The target is a non-heme iron oxygenase ferredoxin subunit: MPTRLKATTVDRLPPGRGMEVKHKGLNIALFNVEGEFYAVSGVCPHSKGPLAQGRLRGRVVTCPWHGAQFDVSNGRCLRRPATDDLSVYPVYVVENIIYIETQTNSQEEAQWHT

The starting design is an 86-residue minibinder: PNPYAGFSPEEKAEVREILREMAERFREQLRELRRIIRENPGSEEGREAERRYEKVRRVAYRGIELYIRDNPEDAAEFLALAADFN

Here is the predicted structure of the unmutated complex.
């Protein structure tokens, strides 16, 4: 069953910013792109650079360590040295609270790795 | 494996600039966090700020350290840059 995680409130994550959200061994990066919220894997698949601390330009985050780039809206890797896409987590806003659903679109991946 | 394997000189120049930008942004974050810690001694807000301070410091240091390890010819500048996070 999907878990809905309370991440933060809208006022605590302004446009153009990201934040790290940790939950039960998951590291998630949550971004505000012009009022739209996206959640992806929080570590770069190349060398585990912290994506929530990367520069966000539009929908594109640049890893602060090696410059890998990702579209945070769909997780696609856009620039090496990373070659793998990020996991994407559904995000909901209810009464100014931002929720992230874990284990929804990635259930098959979690089962595969158990 | 070397995370810089296959990088052109131009791509490495971009990485150096990315690291310099990160260092500047993280120094600003550390200054603000230090202010919060000073203003909130013994509180949960102060303890949260201290945990975040150590995380920001270590993340910046680790990123620069990895660069130096695999690009020792650039060590002089990047050791100096890393000193702010030691």

The site centers on a target loop carrying Pro64, Trp65 and His66, which offers rings to pack against and backbone groups for hydrogen bonds. The target also presents positive charges, including Arg55, Arg57, Arg79 and Arg80. The binder meets this surface with an N-terminal loop and two helices.

Nothing here is measured: structures and binding outcomes alike are computed. Each mutant is made from, and compared with, the best design so far, called the incumbent. Residues belong to the binder unless marked as the target's.

## Mutant 1

What would you expect from changing proline 3 to asparagine and phenylalanine 26 to asparagine?

Result: Expect roughly unchanged binding. In the loop, Pro3 rests against target His66, while Asn3 hydrogen-bonds to target His46 and His66. In helix 1, Asn26 gives up the packing of Phe26 against target Gln53. Gain and loss may cancel, or both may be small. The start remains the incumbent.

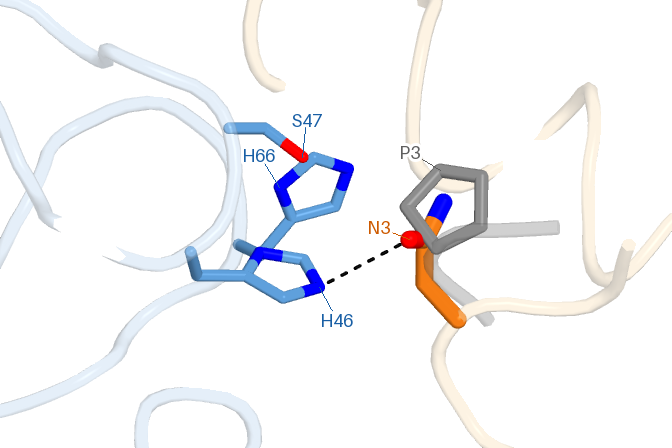
Proline 3 to asparagine near target His46, Ser47 and His66, with the old side chain gray, the new one orange and target residues blue. Each close-up shows one of several predicted models, with close polar atoms joined by dashes; the text goes by what most predictions agree on, which may be fewer bonds.

## Mutant 2

Would phenylalanine 7 to aspartate, with glutamate 11 to aspartate, strengthen the binder's grip?

Result: No, the predicted grip weakens. Phe7 only grazes the target, and Asp7 gains a salt bridge to target Arg80. However, the shorter Asp11 loses the bridge Glu11 makes to that arginine, and the backbone hydrogen bond from Gly6 disappears too. The new pairing apparently cannot repay these losses.

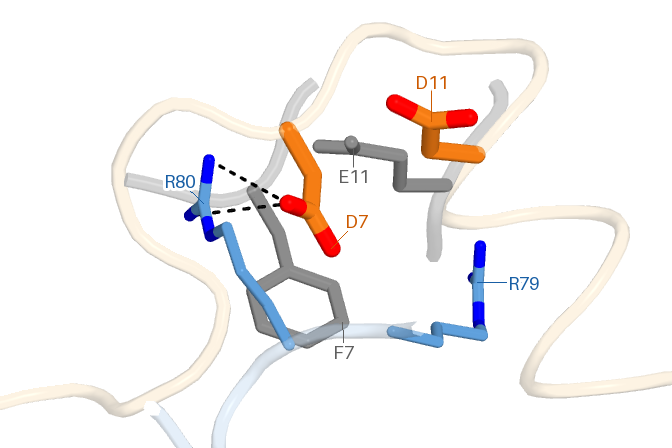
Phenylalanine 7 and glutamate 11 to aspartate near target Arg79 and Arg80, with the old binder overlaid on the new pose.

## Mutant 3

Pick the word for binding after leucine 19 to methionine and arginine 62 to lysine: stronger or weaker?

Result: Stronger, by prediction. In helix 1, Leu19 hardly reaches target Pro64, whereas flexible Met19 settles against target His66. In helix 2, Lys62 lies against target Trp65 just as arginine does. The contacts point toward methionine, but neither mutation is tested alone. Both enter the new incumbent.

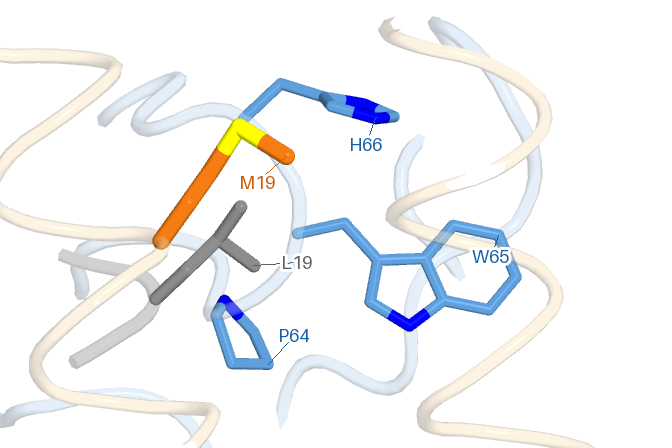
Leucine 19 to methionine beside target Pro64, Trp65 and His66.

## Mutant 4

Would the binder bind better or worse after tyrosine 67 to leucine?

Result: Far worse, as modelled. Tyr67, in helix 2, packs against target His66, while leucine finds no lasting contact. The backbone hydrogen bond from Gly63 to that histidine also goes. A hydrophobic side chain alone seems insufficient here; the reach and flat ring of tyrosine probably matter.

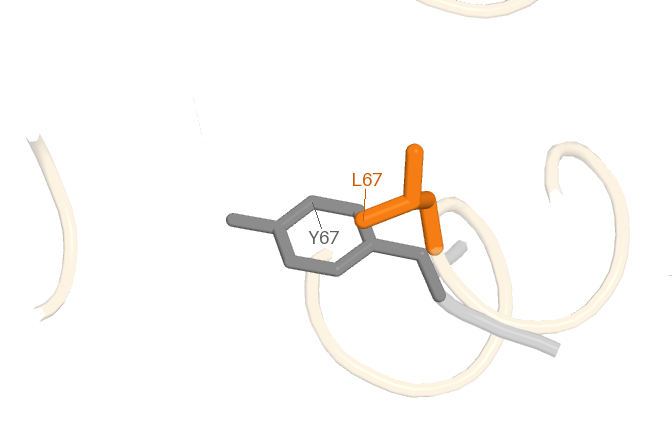
Tyrosine 67 to leucine, with the old binder overlaid on the new pose and no target residue near enough to draw.

## Mutant 5

What would you expect from glutamate 11 to methionine together with tyrosine 67 to glutamate?

Result: Expect much weaker binding. The mutations remove an acid paired with target Arg80 and a ring resting on target His66. No reliable bound arrangement emerges, so the new contacts cannot be described, and the damage cannot be divided between the two.

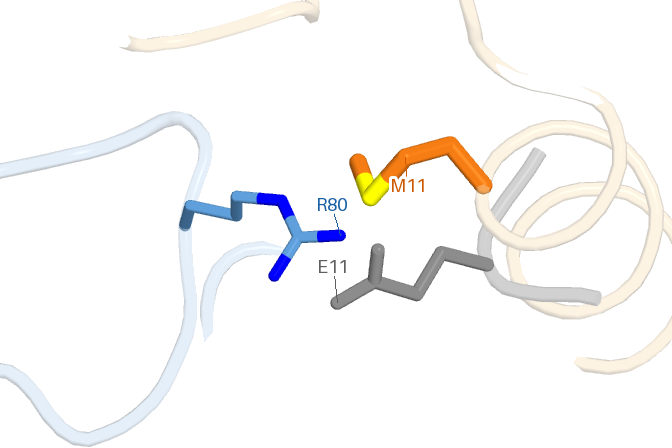
Glutamate 11 to methionine, shown with target Arg80.

## Mutant 6

Would alanine 5 to aspartate and phenylalanine 7 to glutamate tighten the grip?

Result: No, the computed grip is weaker. Ala5 only brushes target Arg80, while Asp5 makes a backbone hydrogen bond to it. Glu7 trades the incumbent's packing against target Arg80 and Pro81 for salt bridges to target Arg79 and Arg80. Meanwhile Glu11 loses its own bridge, suggesting that the acids compete for one partner.

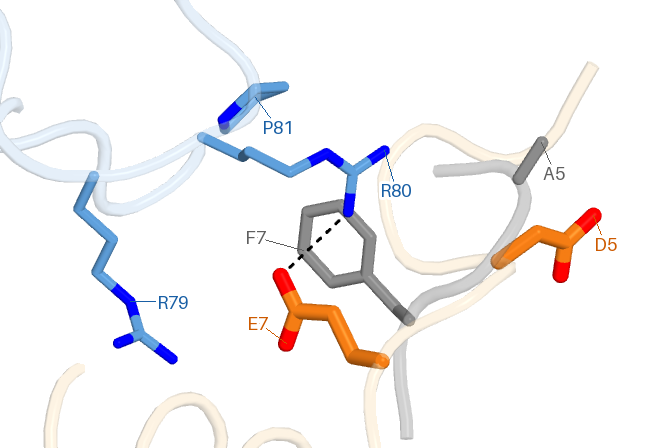
Alanine 5 to aspartate and phenylalanine 7 to glutamate near target Arg79, Arg80 and Pro81.

## Mutant 7

Stronger or weaker: which describes binding with proline 3 to phenylalanine and tyrosine 67 to asparagine?

Result: Weaker, in the prediction. Phe3 keeps proline's contact with target His46 and adds target Ser47 and His66. Asn67 hydrogen-bonds to the backbone of target Trp65 but gives up tyrosine's packing against target His66. Given mutant 4, the missing tyrosine is the likelier cause.

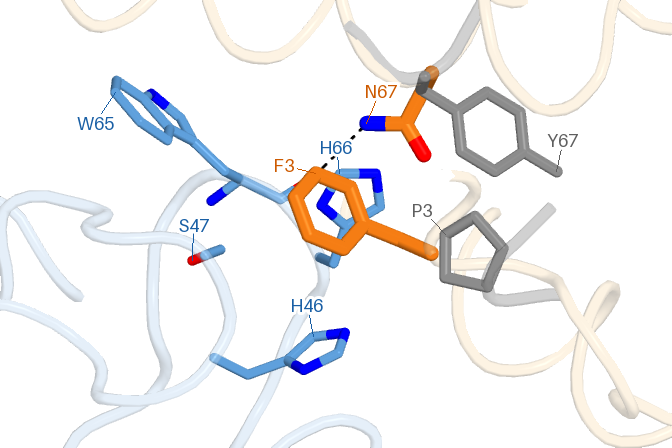
Proline 3 to phenylalanine and tyrosine 67 to asparagine near target His46, Ser47, Trp65 and His66, with the old binder overlaid on the new pose.

## Mutant 8

Is binding better or worse after proline 3 to tryptophan and tyrosine 67 to serine?

Result: Far worse, by prediction. Trp3 spreads beyond target His46 onto target His66 and Pro81, and hydrogen-bonds to that second histidine. Little Ser67, however, scarcely reaches the target. Again, a large ring in the loop seems unable to substitute for tyrosine in helix 2.

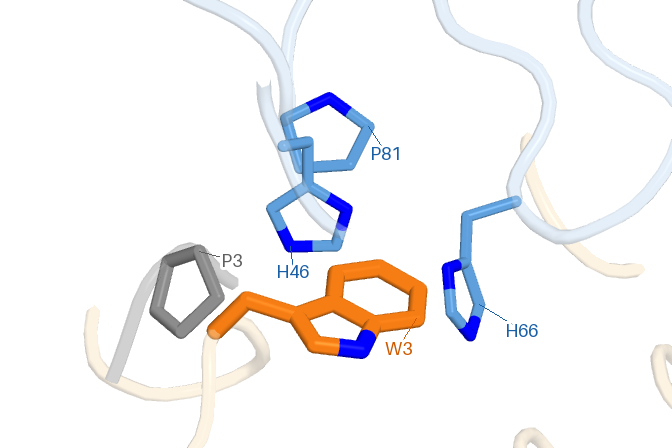
Proline 3 to tryptophan beside target His46, His66 and Pro81.

## Mutant 9

What would you expect from isoleucine 18 to aspartate?

Result: Expect stronger binding. Ile18, in helix 1, lies against target Gly67. Asp18 instead forms salt bridges with target Arg55 and Arg79 and a hydrogen bond with target Gln69. A carboxylate plausibly suits this polar, positive patch better than a hydrocarbon does. Asp18 joins Met19 and Lys62 in the incumbent.

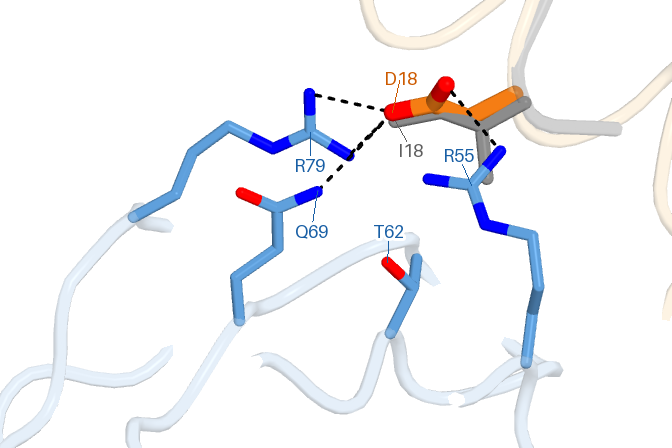
Isoleucine 18 to aspartate among target Arg55, Thr62, Gln69 and Arg79, with the old binder overlaid on the new pose.

## Mutant 10

Would glutamate 11 to lysine and methionine 22 to glutamate strengthen the hold on the target?

Result: No, the modelled hold weakens. Lys11 reverses a charge and loses the bridge to target Arg80. Met22 nestles against target Arg55, Thr62, Cys63 and Pro64, whereas Glu22 keeps only the arginine, adding a hydrogen bond to its backbone. Either loss could account for the decline.

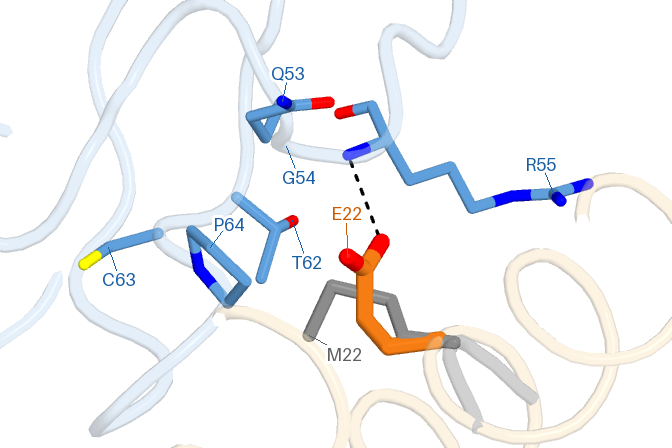
Methionine 22 to glutamate near target Arg55, Thr62, Cys63 and Pro64.

## Mutant 11

Pick the word for binding after phenylalanine 26 to serine: stronger or weaker?

Result: Neither; it is predicted to be about equal. Phe26 touches target Pro64 in the incumbent, and serine has no stable partner. Together with mutant 1, this suggests that the ring contributes little. The incumbent stays.

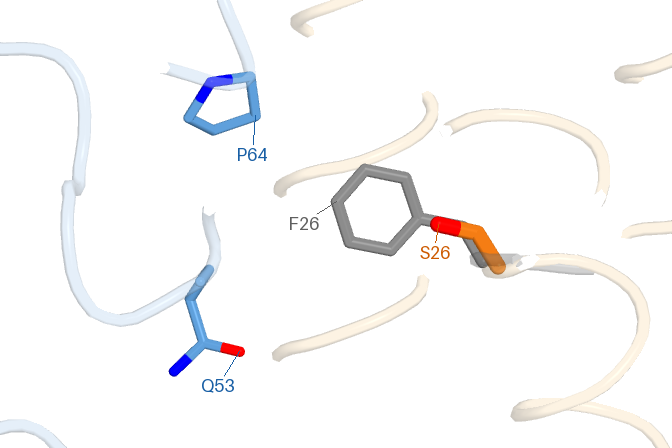
Phenylalanine 26 to serine near target Gln53 and Pro64.

## Mutant 12

Would the binder do better or worse after leucine 66 to threonine?

Result: Worse, in computed binding. Leu66, in helix 2, leans on target Trp65, while threonine hydrogen-bonds to that residue's backbone. Covering the tryptophan with a nonpolar side chain appears more valuable than the polar bond, and threonine also tends to suit helices less well.

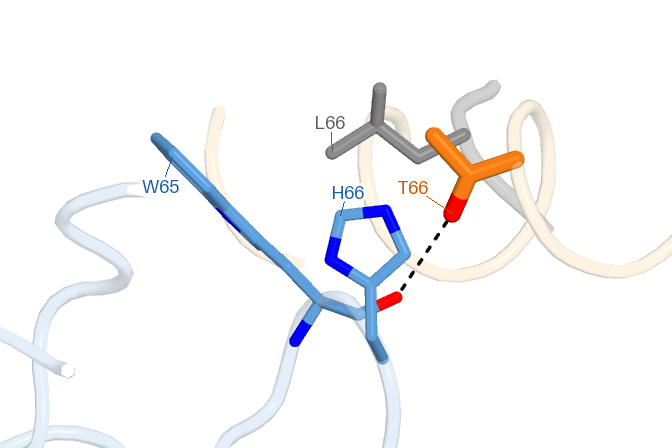
Leucine 66 to threonine beside target Trp65 and His66.

## Mutant 13

What would you expect from tyrosine 4 to alanine plus lysine 55 to glutamate?

Result: Expect weaker binding. Tyr4, in the loop, packs against target His66 and hydrogen-bonds to its backbone; alanine does neither. In helix 2, Glu55 replaces a salt bridge to target Glu20 with two nearby negative charges. Both mutations could hurt.

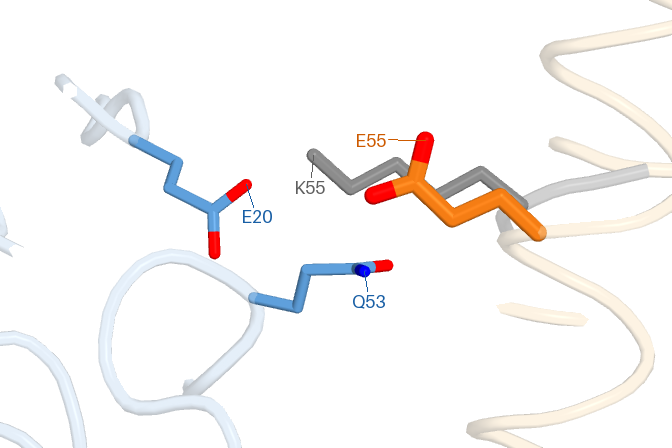
Lysine 55 to glutamate near target Glu20 and Gln53.

## Mutant 14

Would glutamate 21 to glutamine strengthen the grip?

Result: No, predicted binding stays roughly where it is. Glu21, in helix 1, bridges to target Arg55 and Arg57. Neutral Gln21 hydrogen-bonds to and packs against target Arg55, which also loses its bridge from Asp18. These charge pairs seem replaceable, but the mutation is not kept.

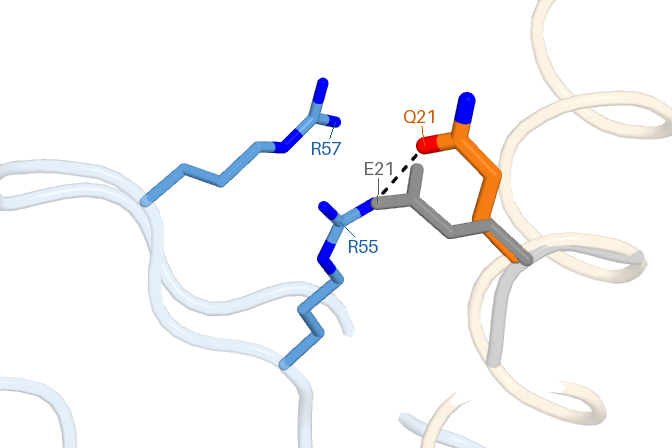
Glutamate 21 to glutamine beside target Arg55 and Arg57.

## Mutant 15

Which word fits binding after aspartate 18 to valine and lysine 55 to arginine: stronger or weaker?

Result: Weaker, as modelled. Val18 touches target Thr62 and Gly67 but forfeits aspartate's salt bridges and hydrogen bond. Arg55 of the binder stays positive yet loses the link to target Glu20. The outcome agrees with mutant 9, although position 18 is not isolated here.

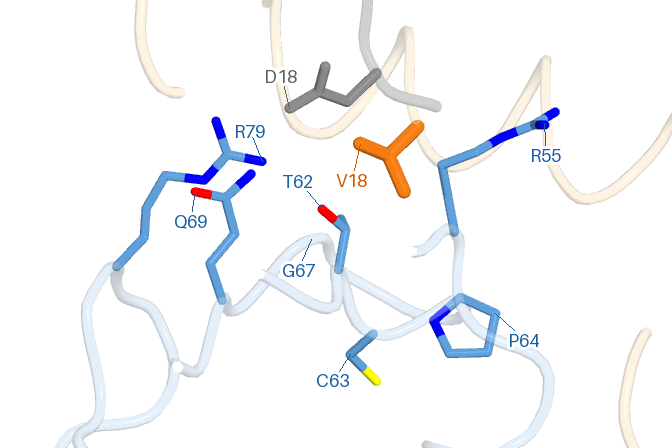
Aspartate 18 to valine among target Arg55, Thr62, Gly67, Gln69 and Arg79.

## Mutant 16

Would binding be better or worse after arginine 25 to methionine and glycine 63 to serine?

Result: Better, by prediction. In helix 1, Arg25 lies against target Arg55; Met25 keeps that contact without the like charge and adds target Gly54. In helix 2, Gly63 only skims target Pro64, while Ser63 packs against it and hydrogen-bonds to its backbone. Either mutation may help, and both enter the incumbent.

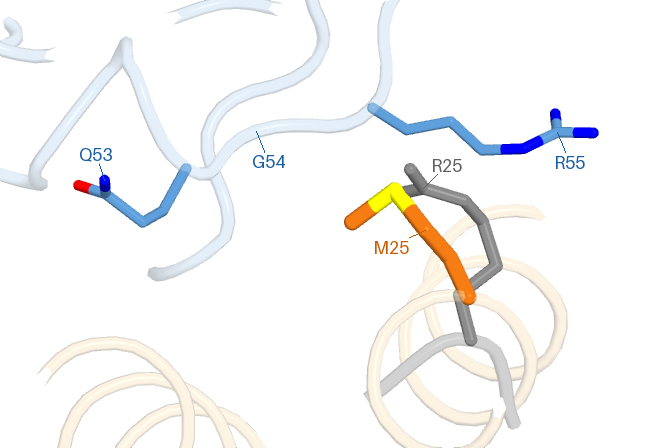
Arginine 25 to methionine beside target Gln53, Gly54 and Arg55.

## Mutant 17

What would you expect from proline 3 to methionine and methionine 22 to threonine?

Result: Expect similar binding. Met3 adds target His46 to proline's contacts with target His66 and Pro81. Thr22 shrinks methionine's broad footprint to target Pro64 alone. The effects may offset each other, and the incumbent stands.

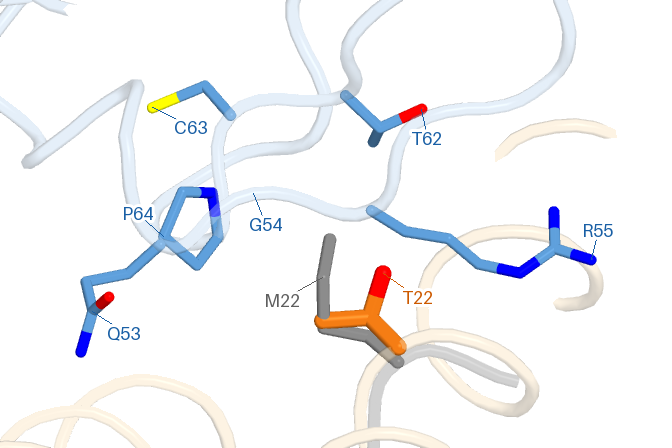
Methionine 22 to threonine near target Arg55, Thr62, Cys63 and Pro64.

## Mutant 18

Would glutamate 32 to tryptophan and lysine 55 to threonine tighten the hold?

Result: No, computed binding is about the same. Trp32, in helix 1, loses a salt bridge to target Arg17, and Thr55 loses one to target Glu20. No new contact explains the tolerance; perhaps these bridges add little. Neither mutation is kept.

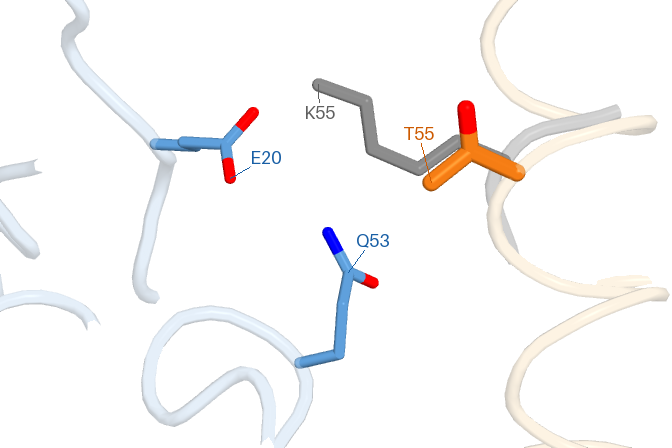
Lysine 55 to threonine near target Glu20 and Gln53.

## What this target wants

The best design overall is mutant 16: PNPYAGFSPEEKAEVREDMREMAEMFREQLRELRRIIRENPGSEEGREAERRYEKVRRVAYKSIELYIRDNPEDAAEFLALAADFN

It carries Asp18, Met19, Met25, Lys62 and Ser63. It is predicted to bind far better than the start, with a confidently modelled interface.

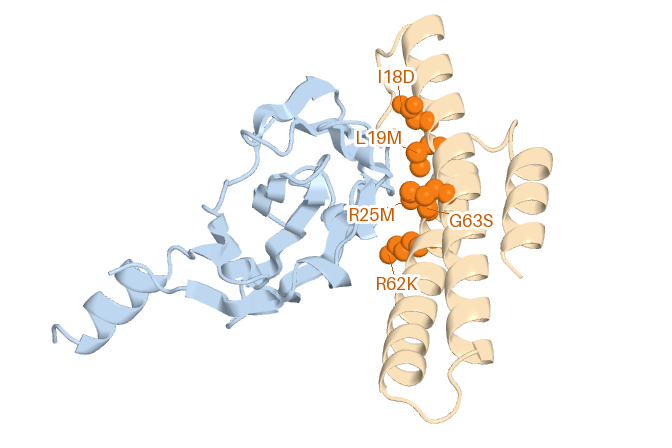
The final complex, with the target pale blue, the binder pale orange and side chains that differ from the start as orange spheres.

The predictions favor close packing around target Pro64, Trp65 and His66. Single mutations support nonpolar Leu66 and aromatic Tyr67, although Tyr67 is not among the final design's steady contacts, so its role may be partly indirect. Paired mutations give less direct support to aromatic Tyr4, flexible Met19 and small, hydrogen-bonding Ser63.

Near the target's arginines, the predictions favor well-placed acids: most clearly Asp18, facing target Gln69 and Arg79, and probably Glu11, facing target Arg80. Uncharged side chains at positions 22 and 25 appear to suit the surface around target Arg55.

Avoid replacing Tyr67 or making position 66 polar. Acids at positions 7, 22 and 55 occur only in mutants with weaker predicted binding, always alongside another mutation, so add negative charge with care. Positions 3, 21, 26 and 32 look more forgiving.